Engineer: The target is a CinA C-terminal domain-containing protein from Bacillota: MNNAEQLVDVLTRKGLTLGSVESFTGGLFAKKITDVSGASKCFVGALVTYSTELKIKLLGIDKDFIEDNGVVSWGVAQQMAIKGKKVLGTDICVSFTGNAGPNVCPGEASVGEVYMGIFYDNKIWAIPLKLDYDREKVREVAVNSVIDALLSIIGK

The starting minibinder is: DLEKIQELLQELYKLFFKIQELLKKYAKDPSEESYEKVQDQFNKIQEKIVELRKFLKSIADDEDIKDEAKDAKKEMQALHERILKRKSDIYLKR

A model of the two together, with the target as the first chain:
């Protein structure tokens, strides 16, 4: 049983609902979860807030907060998970922001700089990483890291 | 000014030293508690980075200290990347 299958099983047995807010992963987390037969028992849905404007408009993240922290930052990842949980109405919300590359603008986050968050039971877990992979692999490692962290947090 | 830049960098170095200690402990004994200490310290570092970034922005037009401000920004970014890289190496090996 792969990690996504294990997560769907644990969430279903515990009666917990899951939602996600993605940026650079483009829906890959939602796809990985919904690949599992029976995912609808726990997975509510996802927001792909790919642009900064969409993070503000859909999630209500303060524009000045994003400007102060940078859109690729732990601070924004936290707000995406916290606000996303409220918007989606789930027990758990996970978030993904980062620069999967290959391009970087001066003064912006470096290639492979990614921040993920997990918001559950009024507690936030952070997964800040710097990944030395190509674009597709960065996205895959980020998604798997969150699934594995959720399994650890929620238990057996 | 230059004194404030140095003060903020010194504080950032203290936070950097502390997180290296916490990461060593986490690597030896991974647990929810040890990870939470790393996470808490990372939050403090992020707050200091925001503070330093705001200060450097507020003095961006001061030609007398322009080079020092540029150097401080590079140093802050290098420290931040080193912390992220170290954490990633430890976290992904688990």
């Amino acid at each position: 049983m792969n990690n996504a299958e294990q997560l769907v099983d644990v969430l279903t047995r515990k009666g917990l609902t899951l939602g996600s807010v993605e940026s650079f992963t483009g829906g890959l987390f939602a796809k990985k979860i919904t690949d599992v037969s029976g995912a609808s028992k726990c997975f509510v849905g996802a927001l792909v807030t790919y642009s900064t404007e969409l993070k503000i408009k859909l999630l209500g993240i303060d524009k000045d907060f994003i400007e102060d922290n940078g859109v690729v930052s732990w601070g924004v990842a936290q707000q995406m998970a916290i606000k996303g949980k409220k918007v989606l109405g789930t027990d758990i919300c996970v978030s993904f922001t980062g620069n999967a590359g290959p391009n970087v603008c001066p003064g912006e986050a470096s290639v492979g700089e990614v921040y993920m968050g997990i918001f559950y039971d009024n507690k936030i877990w952070a997964i800040p990483l710097k990944l030395d992979y190509d674009r597709e692999k960065v996205r895959e490692v980020a998604v798997n890291s969150v699934i594995d962290a959720l399994l650890s947090i929620i238990g057996k | 000014d230059l004194e404030k830049i140095q003060e903020l960098l010194q504080e950032l170095y203290k936070l950097f030293f502390k997180i290296q200690e916490l990461l060593k402990k986490y690597a030896k004994d991974p647990s929810e508690e040890s990870y939470e200490k790393v996470q808490d310290q990372f939050n403090k570092i992020q707050e200091k980075i925001v503070e330093l970034r705001k200060f450097l922005k507020s003095i961006a037009d001061d030609e007398d200290i322009k080079d020092e401000a540029k150097d401080a920004k590079k140093e802050m970014q290098a420290l931040h990347e080193r912390i992220l890289k170290r954490k990633s190496d430890i976290y992904l090996k688990r």

Where do they meet?

Analyst: Binder helices 2 and 3 lie against the target's strand from Lys123 to Lys130, reaching nearby Tyr115 and the helical residues Asp68 and Trp74. All structures and outcomes here are computed predictions, untested by experiment.

Engineer: With R53Y in helix 2, is the complex more or less stable?

Analyst: Much less stable, by prediction. Binder Arg53 hydrogen-bonds to the backbone of target Asp68, which a rigid tyrosine may be unable to do. The variant has no reliable placement, so the starting design remains the parent sequence.

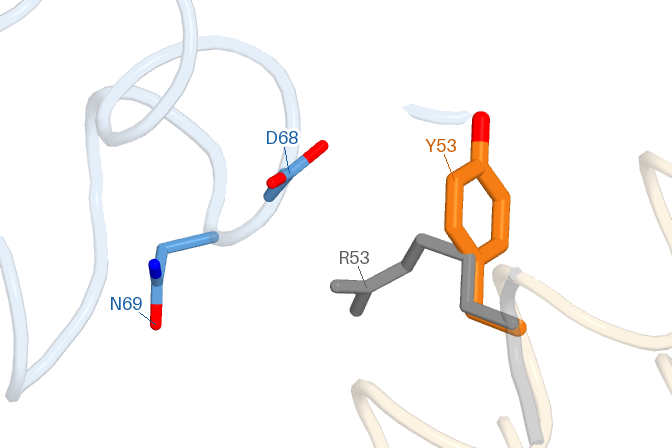
R53Y on the earlier pose near target Asp68 and Asn69, with the old side chain gray, the new one orange and target residues blue. Only one of the repeated predictions is pictured each time, with dashes for its possible hydrogen bonds; some don't hold up in repeat predictions, and the text doesn't count them.

Engineer: Does Y26Q, in helix 1, bind more tightly or more loosely?

Analyst: Far more tightly in the model, and it becomes the parent sequence. Neither side chain keeps contact with the target, so the effect is presumably indirect. The pose shifts: binder Glu32 and Tyr35 gain contacts with target Ala149, Ser152 and Ile153, while binder Lys54 loses its salt bridge to target Asp68.

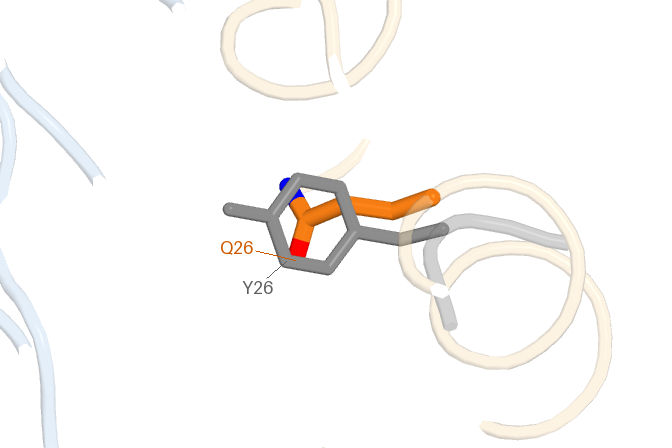
Y26Q, with the old binder laid onto the new pose and no target residue close enough to draw.

Engineer: Does S88W, in helix 3, favour binding?

Analyst: It is predicted to disfavour it strongly, so it is dropped. Binder Ser88 hydrogen-bonds to the backbone of target Lys130. Tryptophan lacks the hydroxyl and is probably too bulky there, and no dependable pose emerges.

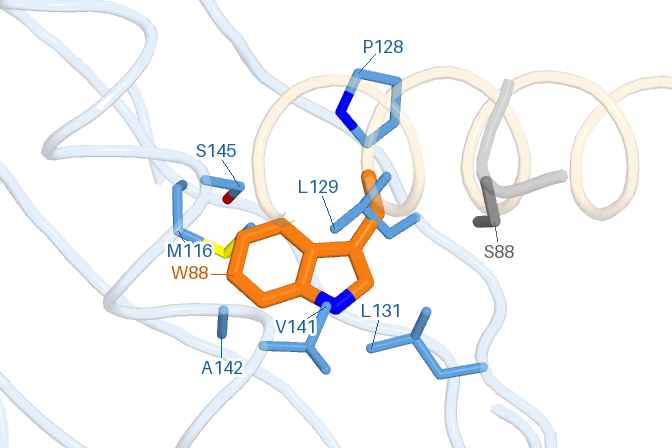
S88W on the earlier pose, among target Pro128, Leu129, Leu131 and Val141.

Engineer: What comes of F42G in helix 2 with E81D in helix 3?

Analyst: A large predicted reduction, and the pair is discarded. Binder Phe42 rests on target Trp74 and Pro128, whereas glycine only grazes Trp74, though binder Asn43 gains hydrogen bonds to target Trp74 and Gln78. Binder Glu81 forms a salt bridge with target Lys130; aspartate loses it and sits near the like charge of target Glu113. Either substitution could contribute.

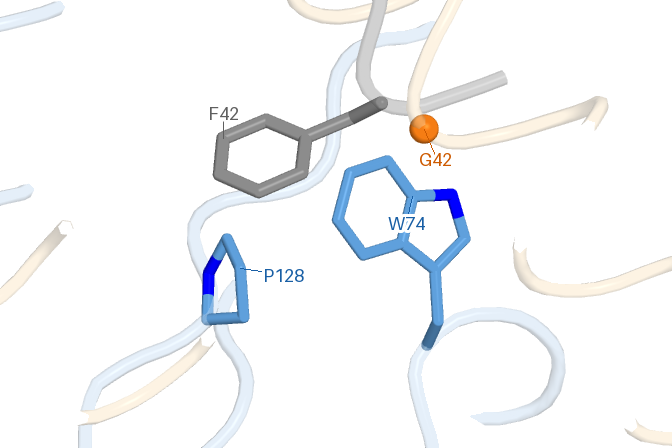
F42G beside target Trp74 and Pro128.

Engineer: Do Y13Q in helix 1 and L84F in helix 3 enhance binding?

Analyst: No, predicted binding falls sharply, and the parent sequence stays. Binder position 13 makes no lasting contact either way. Phe84 meets the same target residues as the binder's Leu84, namely Glu113, Tyr115 and Pro128 through Lys130, so the contacts leave the loss unexplained.

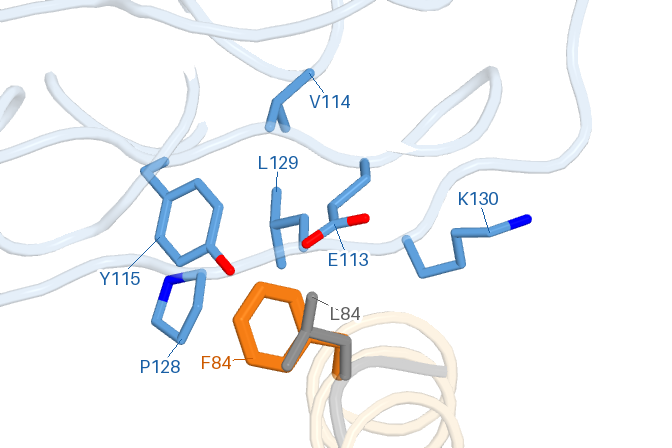
L84F against target Glu113, Tyr115 and Pro128 through Lys130.

Engineer: And stability with L84F plus its neighbour K85R?

Analyst: Much lower in the model, so neither is kept. Binder Phe84 loses leucine's contact with target Glu113. Binder Arg85 adds a salt bridge to target Asp132 but, like lysine, lies near the positive target Lys130. Both steps cast suspicion on Phe84 without isolating it.

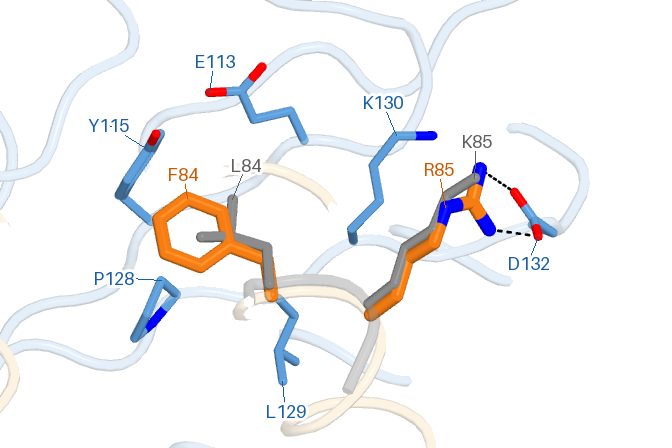
L84F and K85R near target Tyr115, Lys130 and Asp132.

Engineer: Is E81W tighter or looser?

Analyst: Looser, by prediction, and it is set aside. Binder Trp81 spreads over target Tyr115 and Pro128 through Lys130, but gives up glutamate's salt bridge, and binder Lys85 leaves target Lys130. Covering more surface with a large ring apparently does not help here.

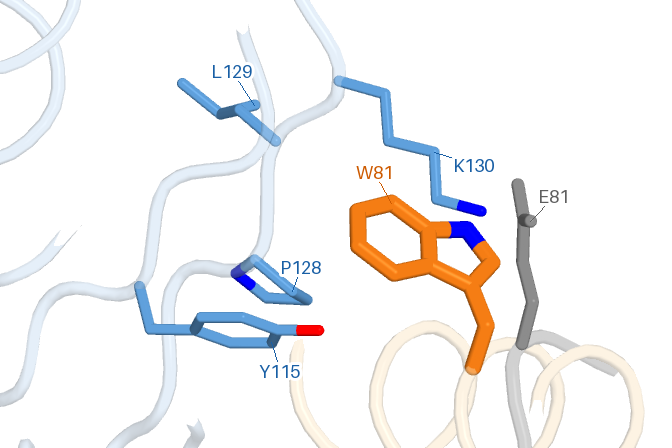
E81W by target Tyr115 and Pro128 through Lys130, with the old binder laid onto the new pose.

Engineer: Does F42G with K87F, in helix 3, favour binding?

Analyst: It does in the model, and both enter the parent sequence. Binder position 87 moves from a lysine against target Leu129 to a phenylalanine against target Trp74 and Pro128, the very residues binder Phe42 had covered. Binder Asn43 again gains its hydrogen bonds. Plausibly glycine makes room and helix 3 supplies the replacement ring, which the earlier Gly42 variant lacked, but neither substitution is tested alone.

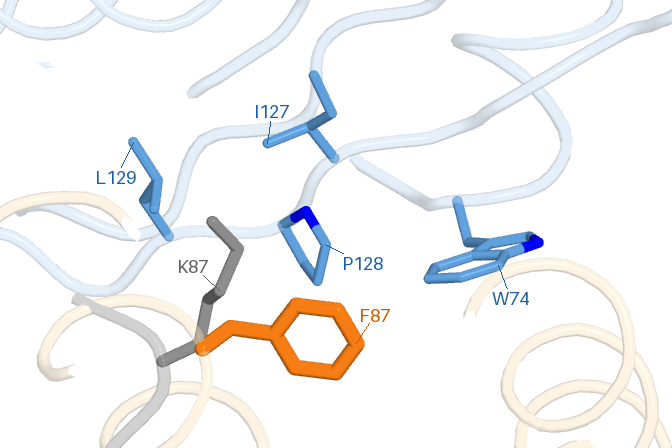
K87F near target Trp74, Ile127, Pro128 and Leu129.

Engineer: What is the outcome of G42T with R53Y?

Analyst: A predicted reduction, so the parent sequence stands. Binder Thr42 presses on target Trp74, which glycine hardly reaches, while binder Asn43 loses its hydrogen bonds to target Trp74 and Gln78. Binder Arg53 only brushes target Asp68 and Asn69 here, and tyrosine holds no contact. Blame cannot be divided.

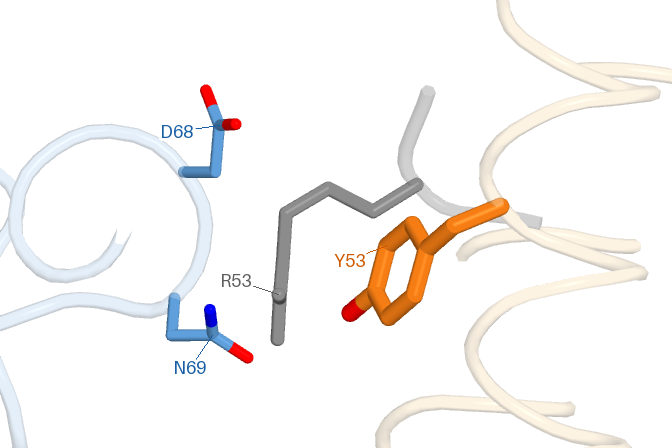
R53Y near target Asp68 and Asn69.

Engineer: Does P30F, in a loop, enhance binding together with S88T?

Analyst: Yes, predicted binding improves, and both are carried forward. Binder Thr88 keeps serine's hydrogen bond to the target Lys130 backbone and adds packing on target Leu129, as suits a hydroxyl with an extra methyl. Binder Phe30, like proline, just skims target Ser152, to which binder Arg94 now hydrogen-bonds. Either substitution may be responsible.

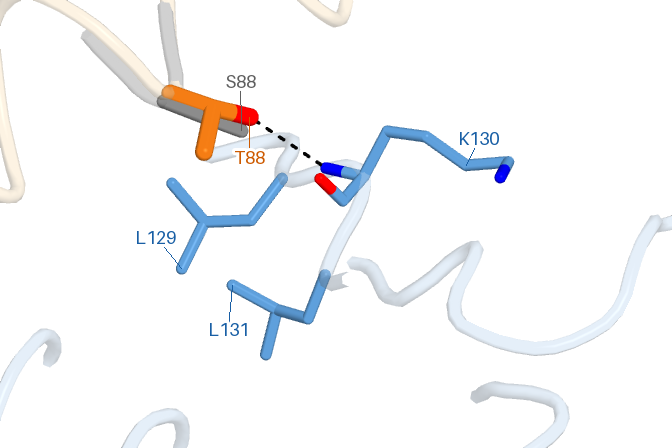
S88T beside target Leu129, Lys130 and Leu131.

Engineer: Does K57R, in helix 2, change stability?

Analyst: The modelled complex is about equally stable, and lysine stays. Binder Lys57 has no persistent contact, and arginine merely grazes target Glu67 and Glu108, probably too lightly to matter.

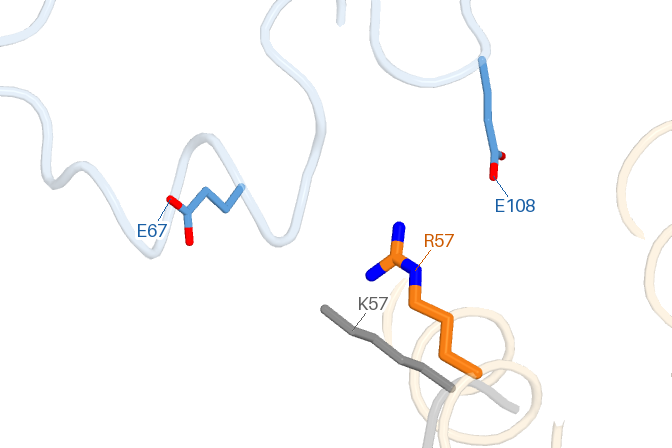
K57R near target Glu67 and Glu108.

Engineer: Is E81D with L84F tighter or looser?

Analyst: Looser in the prediction, and neither is retained. Binder Glu81 by now scarcely reaches target Lys130, and aspartate loses that touch. Binder Phe84 adds target Leu129 and Lys130 to leucine's contacts, while binder Tyr91 loses Leu129, perhaps displaced by the larger ring.

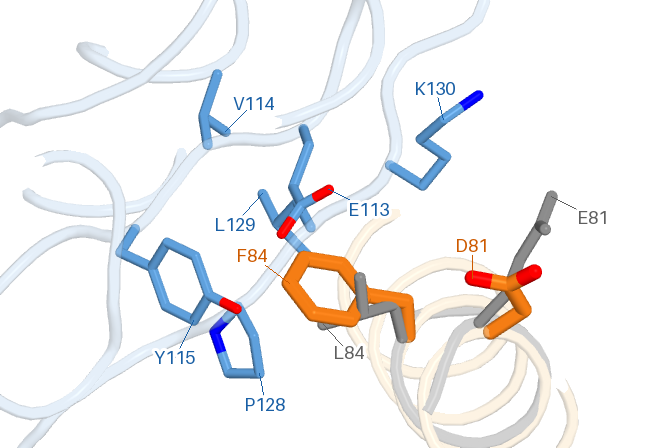
L84F and E81D near target Glu113, Tyr115 and Pro128 through Lys130.

Engineer: Do Q46L and K54Q, both in helix 2, favour binding?

Analyst: They are predicted to disfavour it and are dropped. Binder Leu46 keeps glutamine's contact with target Trp74 and adds Gly75, but neutral Gln54 forfeits the salt bridge that binder Lys54 has regained with target Asp68. Binder Glu32 also loses its bridge to target Lys123, and binder Asn43 its bond to target Trp74. Lost polar contacts may explain the result, though neither substitution is isolated.

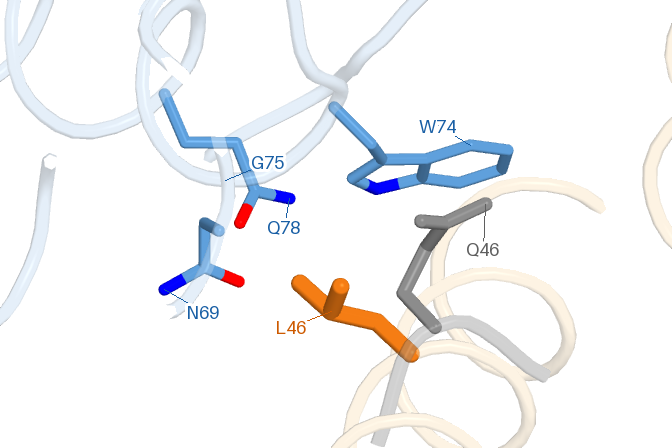
Q46L near target Asn69, Trp74, Gly75 and Gln78.

Engineer: What does E81D do alone?

Analyst: No meaningful shift is predicted, and glutamate stays. Only a faint contact with target Lys130 disappears. That points to L84F as the cost when the two are paired on this parent sequence.

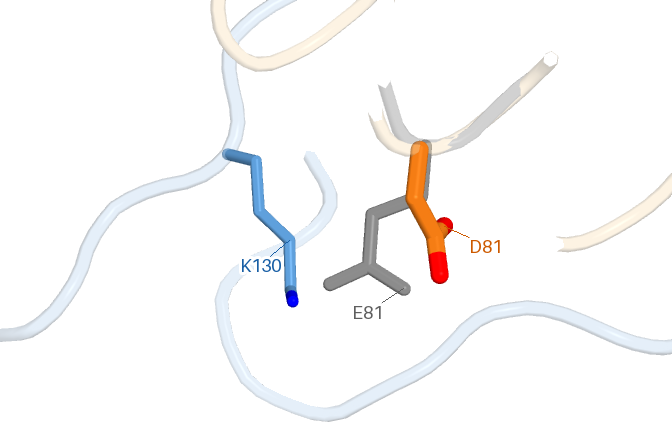
E81D near target Lys130.

Engineer: Does Y91I, in helix 3, enhance binding?

Analyst: No, it reduces modelled binding and is not adopted. Binder Tyr91 spans target Ile127 and Leu129, while the shorter isoleucine reaches only Leu129. Binder Glu32 and Tyr35 also lose packing on the target helix around Ser152, so the ring may help seat the whole binder.

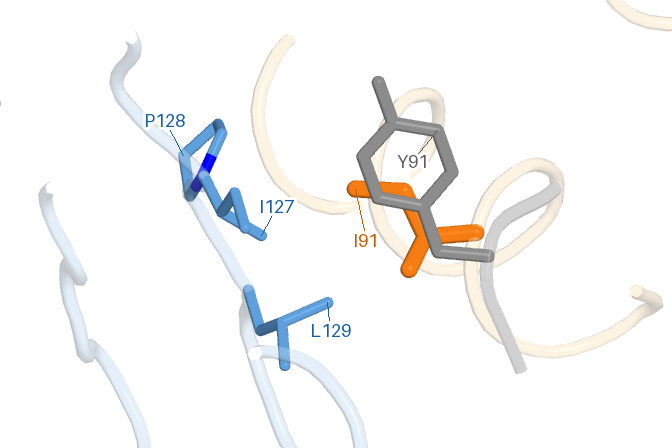
Y91I beside target Ile127, Pro128 and Leu129.

Engineer: How stable is the complex with V38I, in helix 2, plus E81D?

Analyst: Less stable, by prediction, so the parent sequence holds. Binder Val38 has no regular target contact, isoleucine brushes target Trp74, and binder Asp81 again loses target Lys130. Since E81D alone is neutral, V38I is the likelier cause. Its extra bulk may nudge helix 2, where Glu32, Tyr35 and Gln39 each lose some packing.

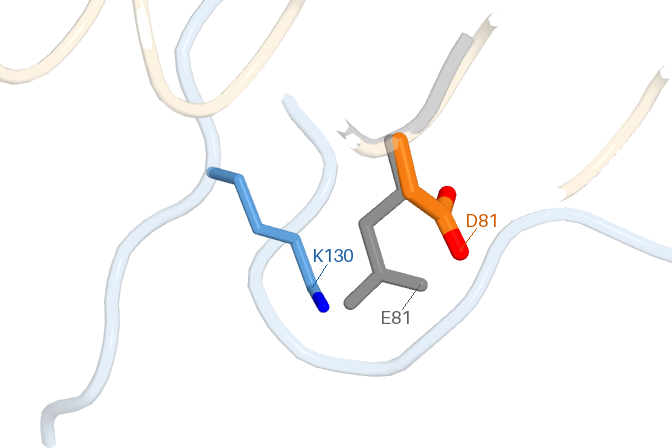
E81D near target Lys130.

Engineer: Is the loop substitution F30V tighter or looser?

Analyst: Looser in the model, so phenylalanine stays. Valine loses the light touch of binder Phe30 on target Ser152, which seems too little to explain the drop. Binder Gln39, Tyr91 and Arg94 also lose contacts, suggesting an indirect effect.

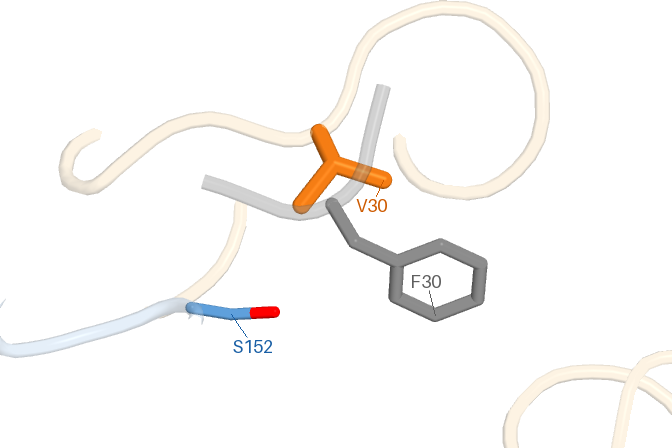
F30V near target Ser152.

Engineer: Which design comes out best overall?

Analyst: The one carrying Y26Q, P30F, F42G, K87F and S88T, predicted to bind far better than the start, with a confidently modelled interface: DLEKIQELLQELYKLFFKIQELLKKQAKDFSEESYEKVQDQGNKIQEKIVELRKFLKSIADDEDIKDEAKDAKKEMQALHERILKRFTDIYLKR

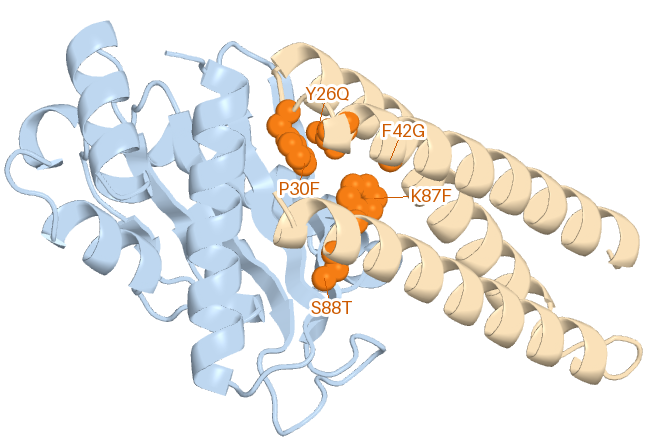
The final complex, target pale blue and binder pale orange, with side chains that differ from the start as orange spheres.

Engineer: What does this target want from a binder?

Analyst: The predictions favour a hydrophobic centre with carefully sized side chains. Binder Phe87, paired with Gly42, covers target Trp74 and Pro128. Binder Leu84 fits against target Tyr115 and Pro128, and the ring of binder Tyr91 spans target Ile127 and Leu129. Binder position 88 suits a small hydroxyl side chain that can bond to the target Lys130 backbone.

Around that centre, they favour keeping the polar contacts of helix 2: Gln39 with the target Ala126 backbone, Asn43 with target Trp74 and Gln78, Arg53 and Lys54 with target Asp68, and Glu32 with target Lys123. Binder Tyr35 lies on the target helix around Ser152, while Gln26 and Phe30 seem to help indirectly.

They argue against tryptophan at binder positions 81 and 88, phenylalanine at 84, tyrosine at 53, smaller aliphatic residues at 30 and 91, and probably extra bulk at 38 or removing Phe42 without a replacement ring.